Our starting design is a 94-residue helical minibinder, and it lies with its third and fourth helices against the target, a Fido domain-containing protein.

Here is the target: MNDIQFLSIEEVVIIHEKMIAIGGGASDILNIDLLHASVERPRAMFGGTYVYISIFDMAAALIQSLVKNHPFLDGNKRTAFFSGMRFLEINGHQLSANREEIVTFIVSIDQDNLSIEKISQWLSQRAHKQA

And here is the starting binder: MSMREKIIEFKKEFKKALLGMFSGEDSSEEEVQWAKDAFEAFEESLAEFLEEAEEEGLDDEELLEAFRDFLMDFAGQYGTAVLDAVADAAPILQ

Predicted starting complex, target first:
Amino acid sequence: MNDIQFLSIEEVVIIHEKMIAIGGGASDILNIDLLHASVERPRAMFGGTYVYISIFDMAAALIQSLVKNHPFLDGNKRTAFFSGMRFLEINGHQLSANREEIVTFIVSIDQDNLSIEKISQWLSQRAHKQA
Amino acid sequence: MSMREKIIEFKKEFKKALLGMFSGEDSSEEEVQWAKDAFEAFEESLAEFLEEAEEEGLDDEELLEAFRDFLMDFAGQYGTAVLDAVADAAPILQ
């Protein structure tokens, strides 16, 4: 098993606070249990093996959960994206996308129920290993 | 203070925050150079943004909204260290 770095709930809350500081809106947490579940999803195991087998699958699970579970009052989509970005960064991959790509992607997760596989593919196509 | 003046002040605070993250003895030469390069890219992108905003005749509210979008786009291209520096400077825009 690889030594995978995971985000804490505290780290995700800090990212959310930054989204609100930049873009405005309310900082309220609507559901702390759903937030915890969303942040922990990438670590899910079955039979001693990770359910999400690549770091891109894990990032996808994190992003999808934050978008779908809506644990914050505002900024869930932006928090989801930058949390996924941070997760990839601490695991050695830099994500890069422009605003229109990000908006289209995140909206699709919510409205079109994008699968983990499609989310993971979108991420892997835009990620590169850090130097 | 006009929004354009706030954006110029934001740039000063953003530079301070970004370069400050990598000014300690813990930072490698590569990290310091990366931060300098990221700030140069920010300056170039900002100059283009401000020229376009002036050509479009944006008022202060329109300029603020466009600048927030610009900041999120830039952070999405450059990573969470840039996001952190943007957030540190964001109070200037209030």

From helix 3, binder Met72 rests against target Met19, Ile22 and Arg78, while Ala75 meets target Phe82. From helix 4, binder Thr80 hydrogen-bonds to target Glu89, Leu83 covers target Met19 and Phe82, and Asp84 pairs with target Lys18.

Nothing here is measured in a lab: a prediction model supplies both the structures and the verdict on each edit. Every edit is made to the binder, and each trial is built on and compared with the best design so far, which we will call the reference.

## Trial 1: M72L

We begin in helix 3 with M72L, replacing the methionine that touches target Met19, Ile22 and Arg78. The edit is predicted to stabilize the complex, and it enters the reference. Leucine touches the same three residues. Perhaps, being less flexible, it gives up less freedom when it settles into this largely hydrophobic patch.

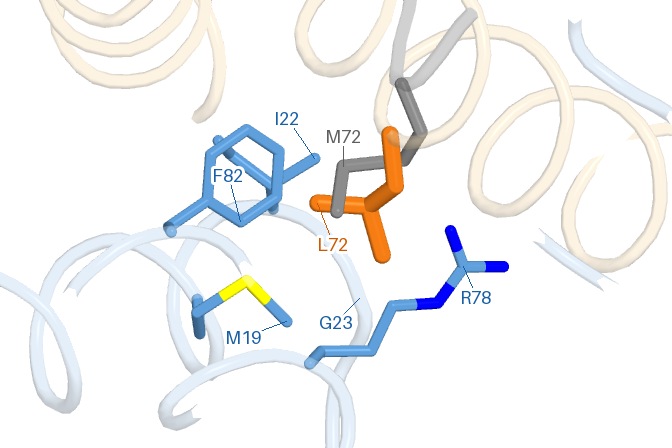
M72L beside target Met19, Ile22, Gly23, Arg78 and Phe82, with the old side chain gray, the new one orange and target residues blue. Only one of the repeated predictions is pictured each time, with dashes for its possible hydrogen bonds; only those that persist from model to model count as bonds in the text.

## Trial 2: D84S

Now to helix 4, where D84S replaces the aspartate that forms a salt bridge with target Lys18. The calculation disfavors it, so the reference stands. Serine still hydrogen-bonds to that lysine, and the contacts around target Arg99 rearrange. A small, neutral side chain probably offers too little in exchange for the charge pair.

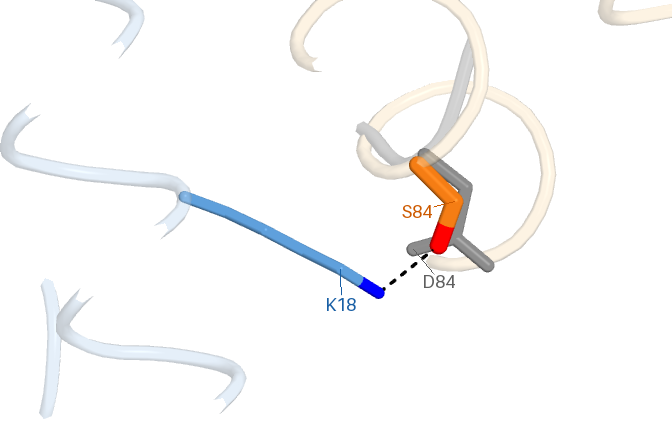
D84S beside target Lys18.

## Trial 3: A90E

Further along helix 4, A90E puts an acid where alanine leans on target Ile22. This is expected to reduce affinity, and we keep alanine. The glutamate touches target Ala21 instead, and binder Ala87 also loses contact with Ile22. A charge seems poorly suited to these two nonpolar neighbours.

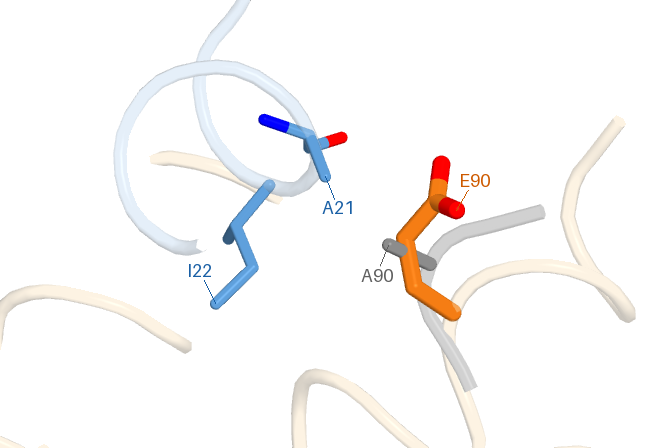
A90E with target Ala21 and Ile22.

## Trial 4: I8E and D84S

Here I8E, at a helix 1 position with no lasting target contact, accompanies D84S, at the partner of target Lys18. By the model, the pair is less likely to bind, and neither edit is kept. Binder Glu8 finds no steady partner on the target, while Ser84 again trades the salt bridge for a hydrogen bond. That trade may be explanation enough; we cannot separate out the effect of I8E.

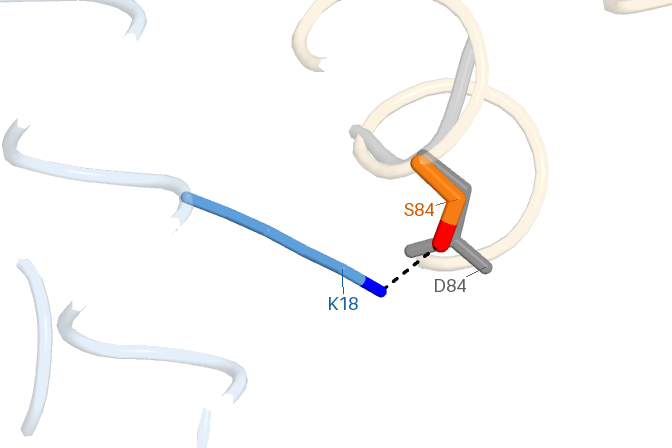
The D84S edit of this pair, next to target Lys18.

## Trial 5: Y78H

Y78H changes a helix 3 tyrosine that only grazes target Gln94. The calculation favors the edit, and histidine joins the reference. Its smaller ring grazes the same glutamine, so the contacts do not explain the gain.

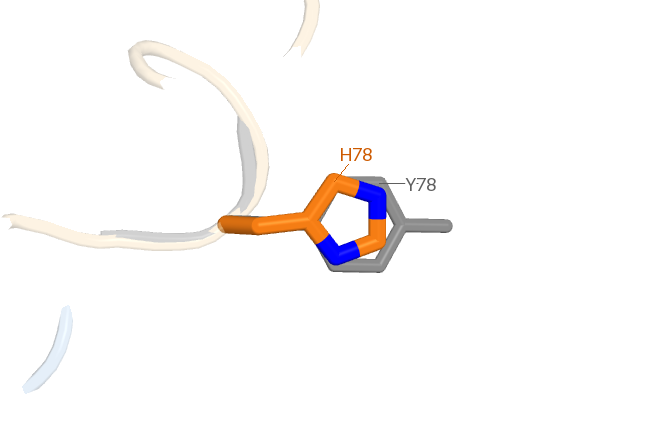
Y78H, with no target residue near enough to be drawn.

## Trial 6: D84S

With binder His78 in place, D84S again replaces the aspartate paired with target Lys18. It is predicted to destabilize the complex greatly, and we set it aside. Serine makes its hydrogen bond to the lysine, while target Arg99 switches its salt bridge from binder Asp73 to Asp69. Serine again looks like a poor substitute, though why the penalty is larger here is unclear.

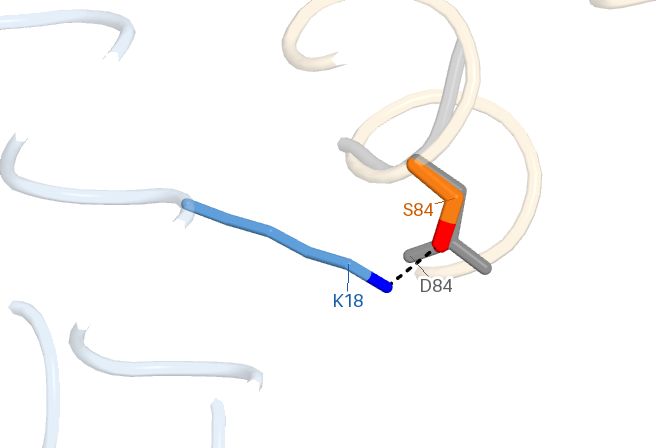
D84S and the neighbouring target Lys18.

## Trial 7: R68Q

In helix 3, binder Arg68 lies against target Ile22 and Gly23 and hydrogen-bonds to the backbone of that isoleucine. What does R68Q do? Predicted affinity is about the same, so arginine stays. Glutamine keeps both packing contacts without the hydrogen bond, which suggests that the bond adds little in this design.

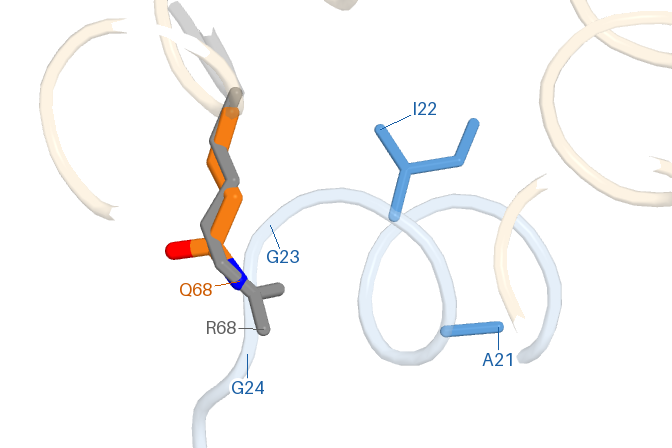
R68Q alongside target Ala21, Ile22, Gly23 and Gly24.

## Trial 8: G76W

G76W takes us from the smallest residue to the largest, at a helix 3 glycine that just brushes target Phe81, Phe82, Met85 and Ile102. The calculation strongly disfavors it, and glycine remains. Tryptophan reaches target Phe81, Phe82, Arg99, Ile102 and Val103, but notice the cost: binder Leu72 loses target Met19 and Arg78, and binder Gln77 loses target Asn98. The ring is probably so large that it levers its own helix out of position.

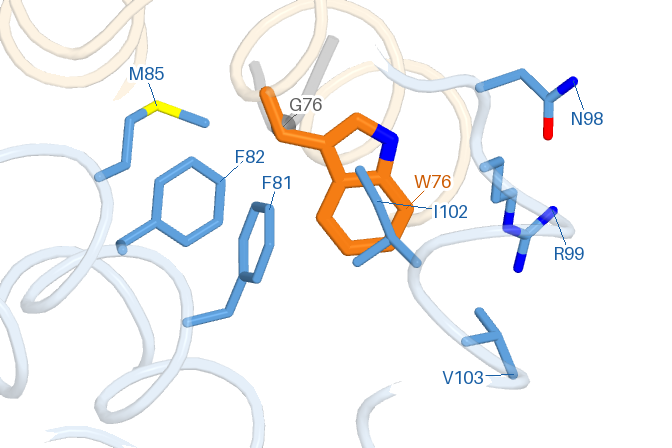
G76W among target Phe81, Phe82, Met85, Asn98, Arg99, Ile102 and Val103.

## Trial 9: D84A

D84A puts a methyl side chain in place of the acid that pairs with target Lys18. By the model, this variant is much less likely to bind, and the reference holds. Alanine touches the lysine, as binder Leu83 now does too. With neither a charge nor much surface, alanine presumably cannot make up for the salt bridge.

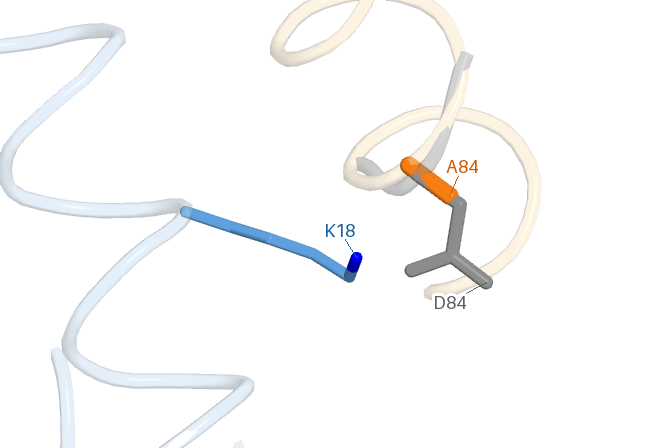
D84A facing target Lys18.

## Trial 10: L71F, Q77F and T80I

Three edits come together: L71F, Q77F and T80I. The leucine touches target Ile22 and the glutamine target Asn98. The threonine sits against target Met85, Arg86 and Glu89, hydrogen-bonding to the glutamate through both backbone and side chain. The set is expected to reduce affinity sharply and is dropped. The model cannot place this binder with confidence. Isoleucine lacks threonine's hydroxyl, which is one plausible cause, but either new ring could also be responsible.

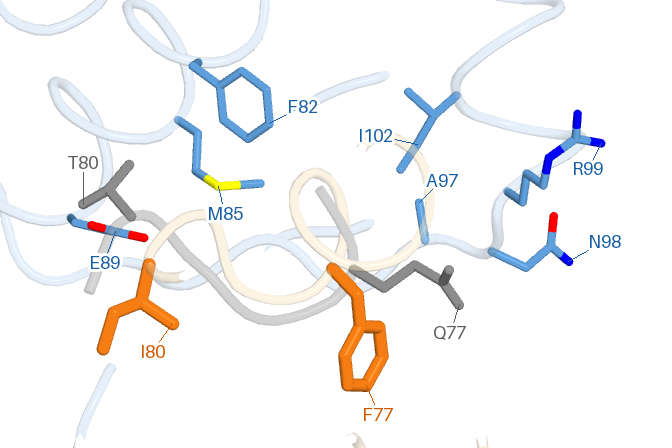
Q77F and T80I laid onto the earlier design's pose, near target Phe82, Met85, Glu89, Ala97, Asn98, Arg99 and Ile102.

## Trial 11: Q77L

Q77L changes only the helix 3 glutamine beside target Asn98. It is predicted to destabilize the complex severely, so glutamine stays. Leucine keeps that contact and adds target Ala97, so lost packing there is not the explanation. This exposed-backbone kind of site, a target loop, may suit a polar amide better than a hydrocarbon.

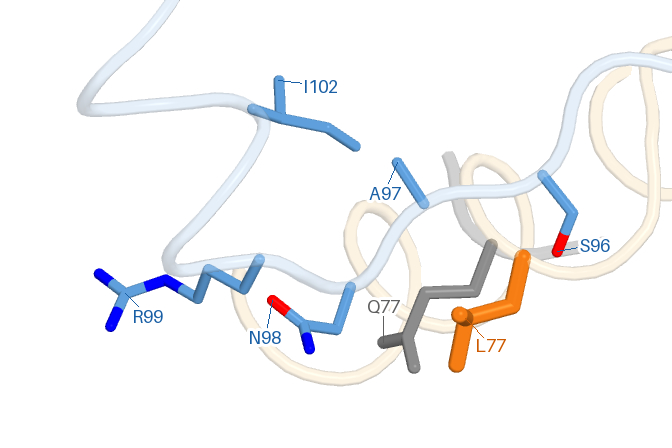
Q77L near target Ser96, Ala97, Asn98, Arg99 and Ile102.

## Trial 12: A90L

A90L enlarges the helix 4 alanine that rests on target Ile22. The calculation is essentially indifferent, and the reference is unchanged. Leucine spans target Ala21 and Ile22, but binder Leu83 and Ala87 lose Ile22, with Leu83 picking up target Lys18 and Met19. The gains and losses may simply cancel.

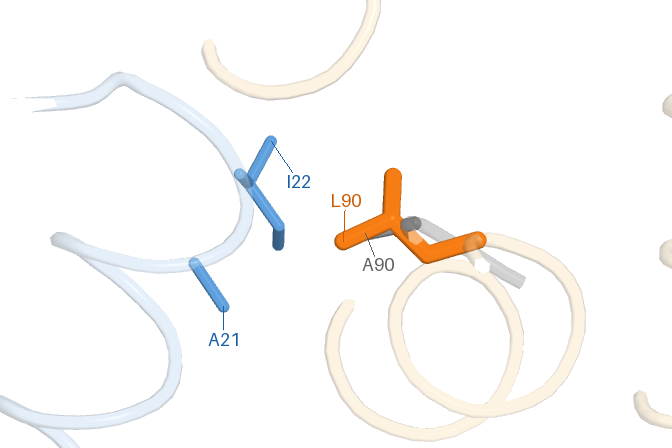
A90L beside target Ala21 and Ile22.

## Trial 13: A38V and A90V

Next, two alanines become valines: A38V in helix 2, with no persistent target contact, and A90V, against target Ile22. Together they are expected to enhance affinity, and both are carried forward. Binder Val38 still has no steady contact, and Val90 still touches the isoleucine. Snugger packing there or an effect within the binder's fold could be at work, but we cannot credit either edit alone.

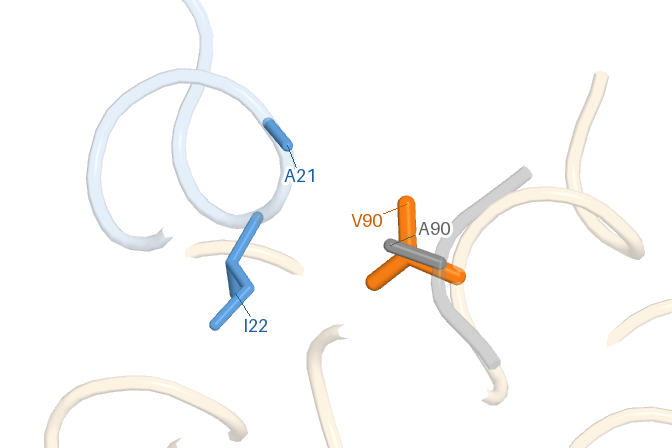
A90V with target Ala21 and Ile22.

## Trial 14: D69E, A75F and V90Y

This trial combines D69E, at an aspartate that skims target Arg78, with A75F, at an alanine against target Phe82, and V90Y, at the valine on target Ile22. The calculation heavily disfavors the combination, and none of it is kept. No reliable bound arrangement emerges. A phenyl ring may not fit where binder Ala75 sits, although the three effects cannot be separated.

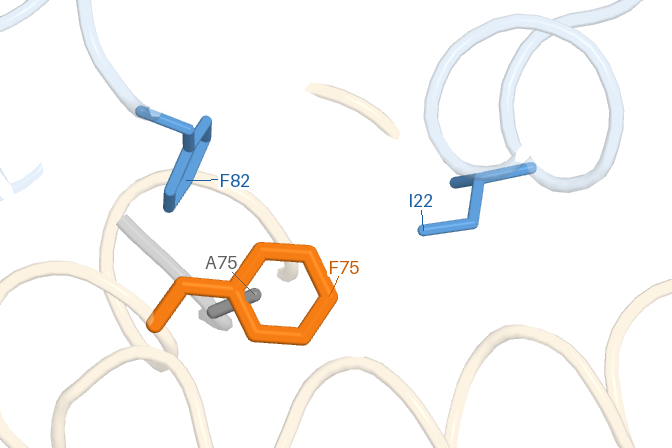
A75F near target Ile22 and Phe82.

## Trial 15: G76A, V86F and V90A

G76A adds a methyl to the glycine lightly touching target Phe81, Phe82, Met85 and Ile102, while V86F and V90A change two helix 4 valines on target Ile22. By the model, this design is more likely to bind, and it becomes the reference.

Binder Ala76 now nestles against target Phe81, Phe82 and Ile102. Binder Phe86 lies on target Ile22, and the restored Ala90 touches target Ala21 and Ile22. A methyl plausibly fills a space that tryptophan overfills, but the gain belongs to the three edits as a group.

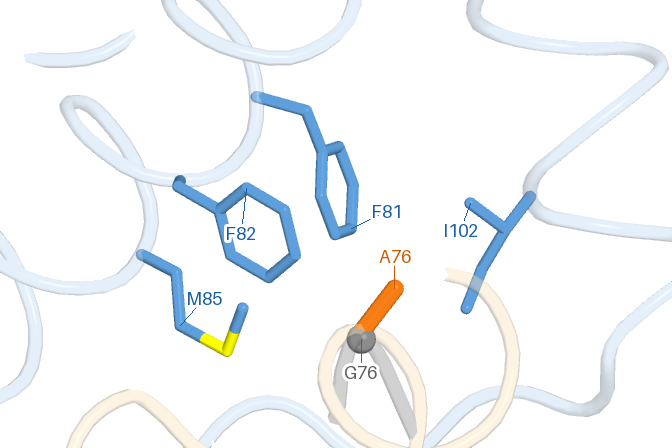
G76A among target Phe81, Phe82, Met85 and Ile102.

## Trial 16: L72M

L72M brings back the original methionine, where leucine now contacts target Met19, Ile22, Gly23, Arg78 and Phe82. The reversal is predicted to destabilize the complex, so leucine stays. Methionine reaches the same residues, although binder Asp73 loses its salt bridge to target Arg78. Leucine is thus preferred in two backgrounds, probably for its shape or lower flexibility.

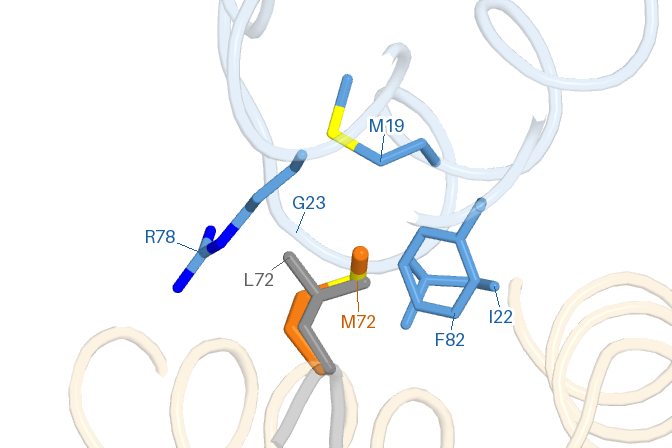
L72M with target Met19, Ile22, Gly23, Arg78 and Phe82.

## Trial 17: L83K

In helix 4, L83K replaces a leucine lying between target Lys18, Ile22 and Phe82. A large loss of affinity is expected, and we keep leucine. The model finds no convincing placement for the variant. Most likely, it is costly to bury a positive charge against hydrophobic residues and beside another lysine.

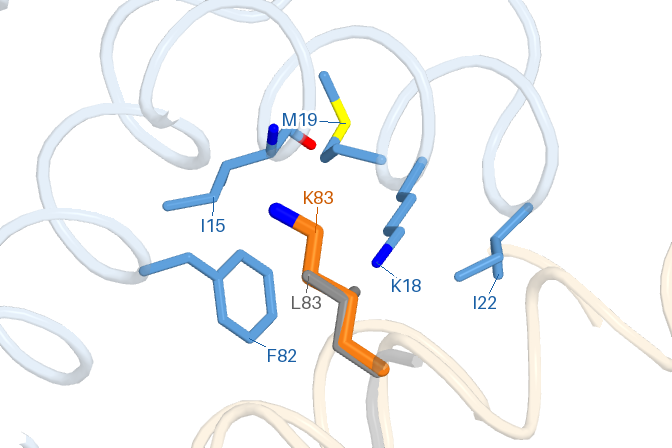
L83K laid onto the earlier design's pose, among target Ile15, Lys18, Met19, Ile22 and Phe82.

## Trial 18: D84Y

D84Y puts an aromatic ring in place of the aspartate paired with target Lys18. By the model, binding is about as likely as before, and the reference keeps aspartate. Tyrosine lies against the lysine, while binder Ala90 loses target Ile22. So the salt bridge appears replaceable: a broad ring may make up in packing what serine and alanine cannot.

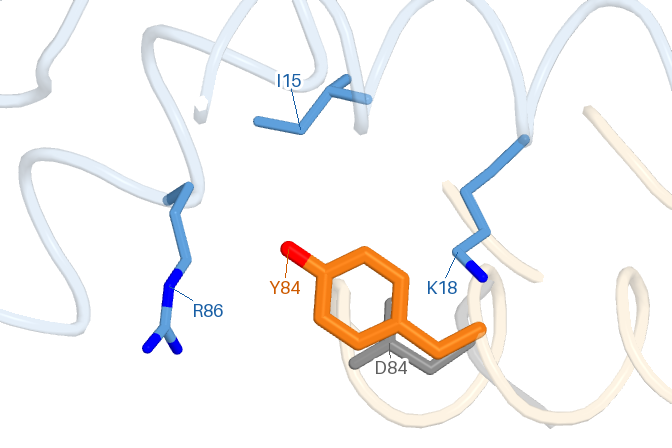
D84Y near target Ile15, Lys18 and Arg86.

## Trial 19: R68Y and T80R

R68Y replaces an arginine that now runs along target Ile22, Gly23 and Gly24 and hydrogen-bonds to the backbone of target Ala21 and Ile22. With it comes T80R, at the threonine held against target Met85, Arg86 and Glu89. The pair is strongly disfavored by the calculation and is discarded. Its placement is too uncertain to read contacts from. The new arginine might crowd the site or repel target Arg86, but the tyrosine may share the blame.

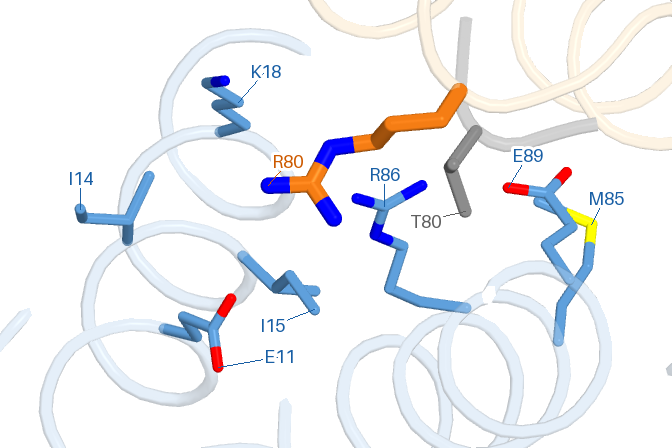
T80R with target Glu11, Ile14, Ile15, Lys18, Met85, Arg86 and Glu89.

## The resulting design

The best design overall is the one from trial 15. It carries A38V, M72L, G76A, Y78H and V86F, and the calculation favors it far above the start, with a confidently predicted interface.

Here is its sequence: MSMREKIIEFKKEFKKALLGMFSGEDSSEEEVQWAKDVFEAFEESLAEFLEEAEEEGLDDEELLEAFRDFLLDFAAQHGTAVLDAFADAAPILQ

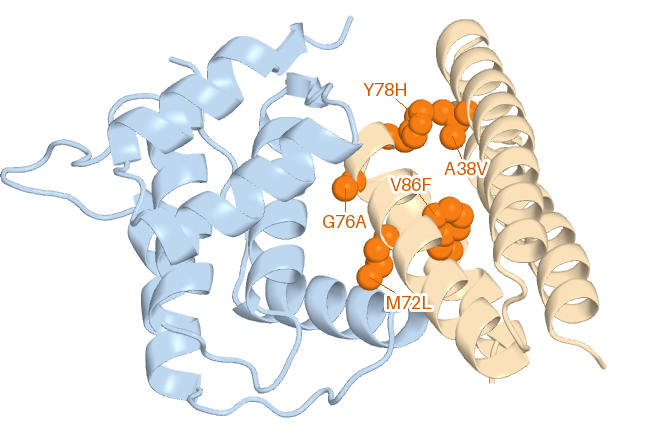
The whole final complex, with the target pale blue, the binder pale orange and the side chains that differ from the start as orange spheres.

So what does this target want? The predictions favor two helices that cover its hydrophobic surface around Met19, Ile22 and Phe82. On the binder, that means leucine rather than methionine at 72, leucine rather than lysine at 83, and probably small residues at 75 and 76. Binder Leu71, Phe86 and Ala87 help surround target Ile22, and position 90 accepts alanine, valine or leucine. Val38, Ala76 and Phe86 are supported only in combinations, and His78 is favored without an evident reason.

Around that core, the predictions favor keeping binder Gln77 by target Asn98, and giving target Lys18 either an aspartate or a tyrosine at 84. Binder Thr80 and its hydrogen bonds to target Glu89 look worth keeping, though it is never edited alone, while Arg68 can give way to glutamine. The model steers us away from lysine at 83 and glutamate at 90, from serine or alanine at 84, from leucine at 77, and from bulk at 76 that gains contacts at its neighbours' expense.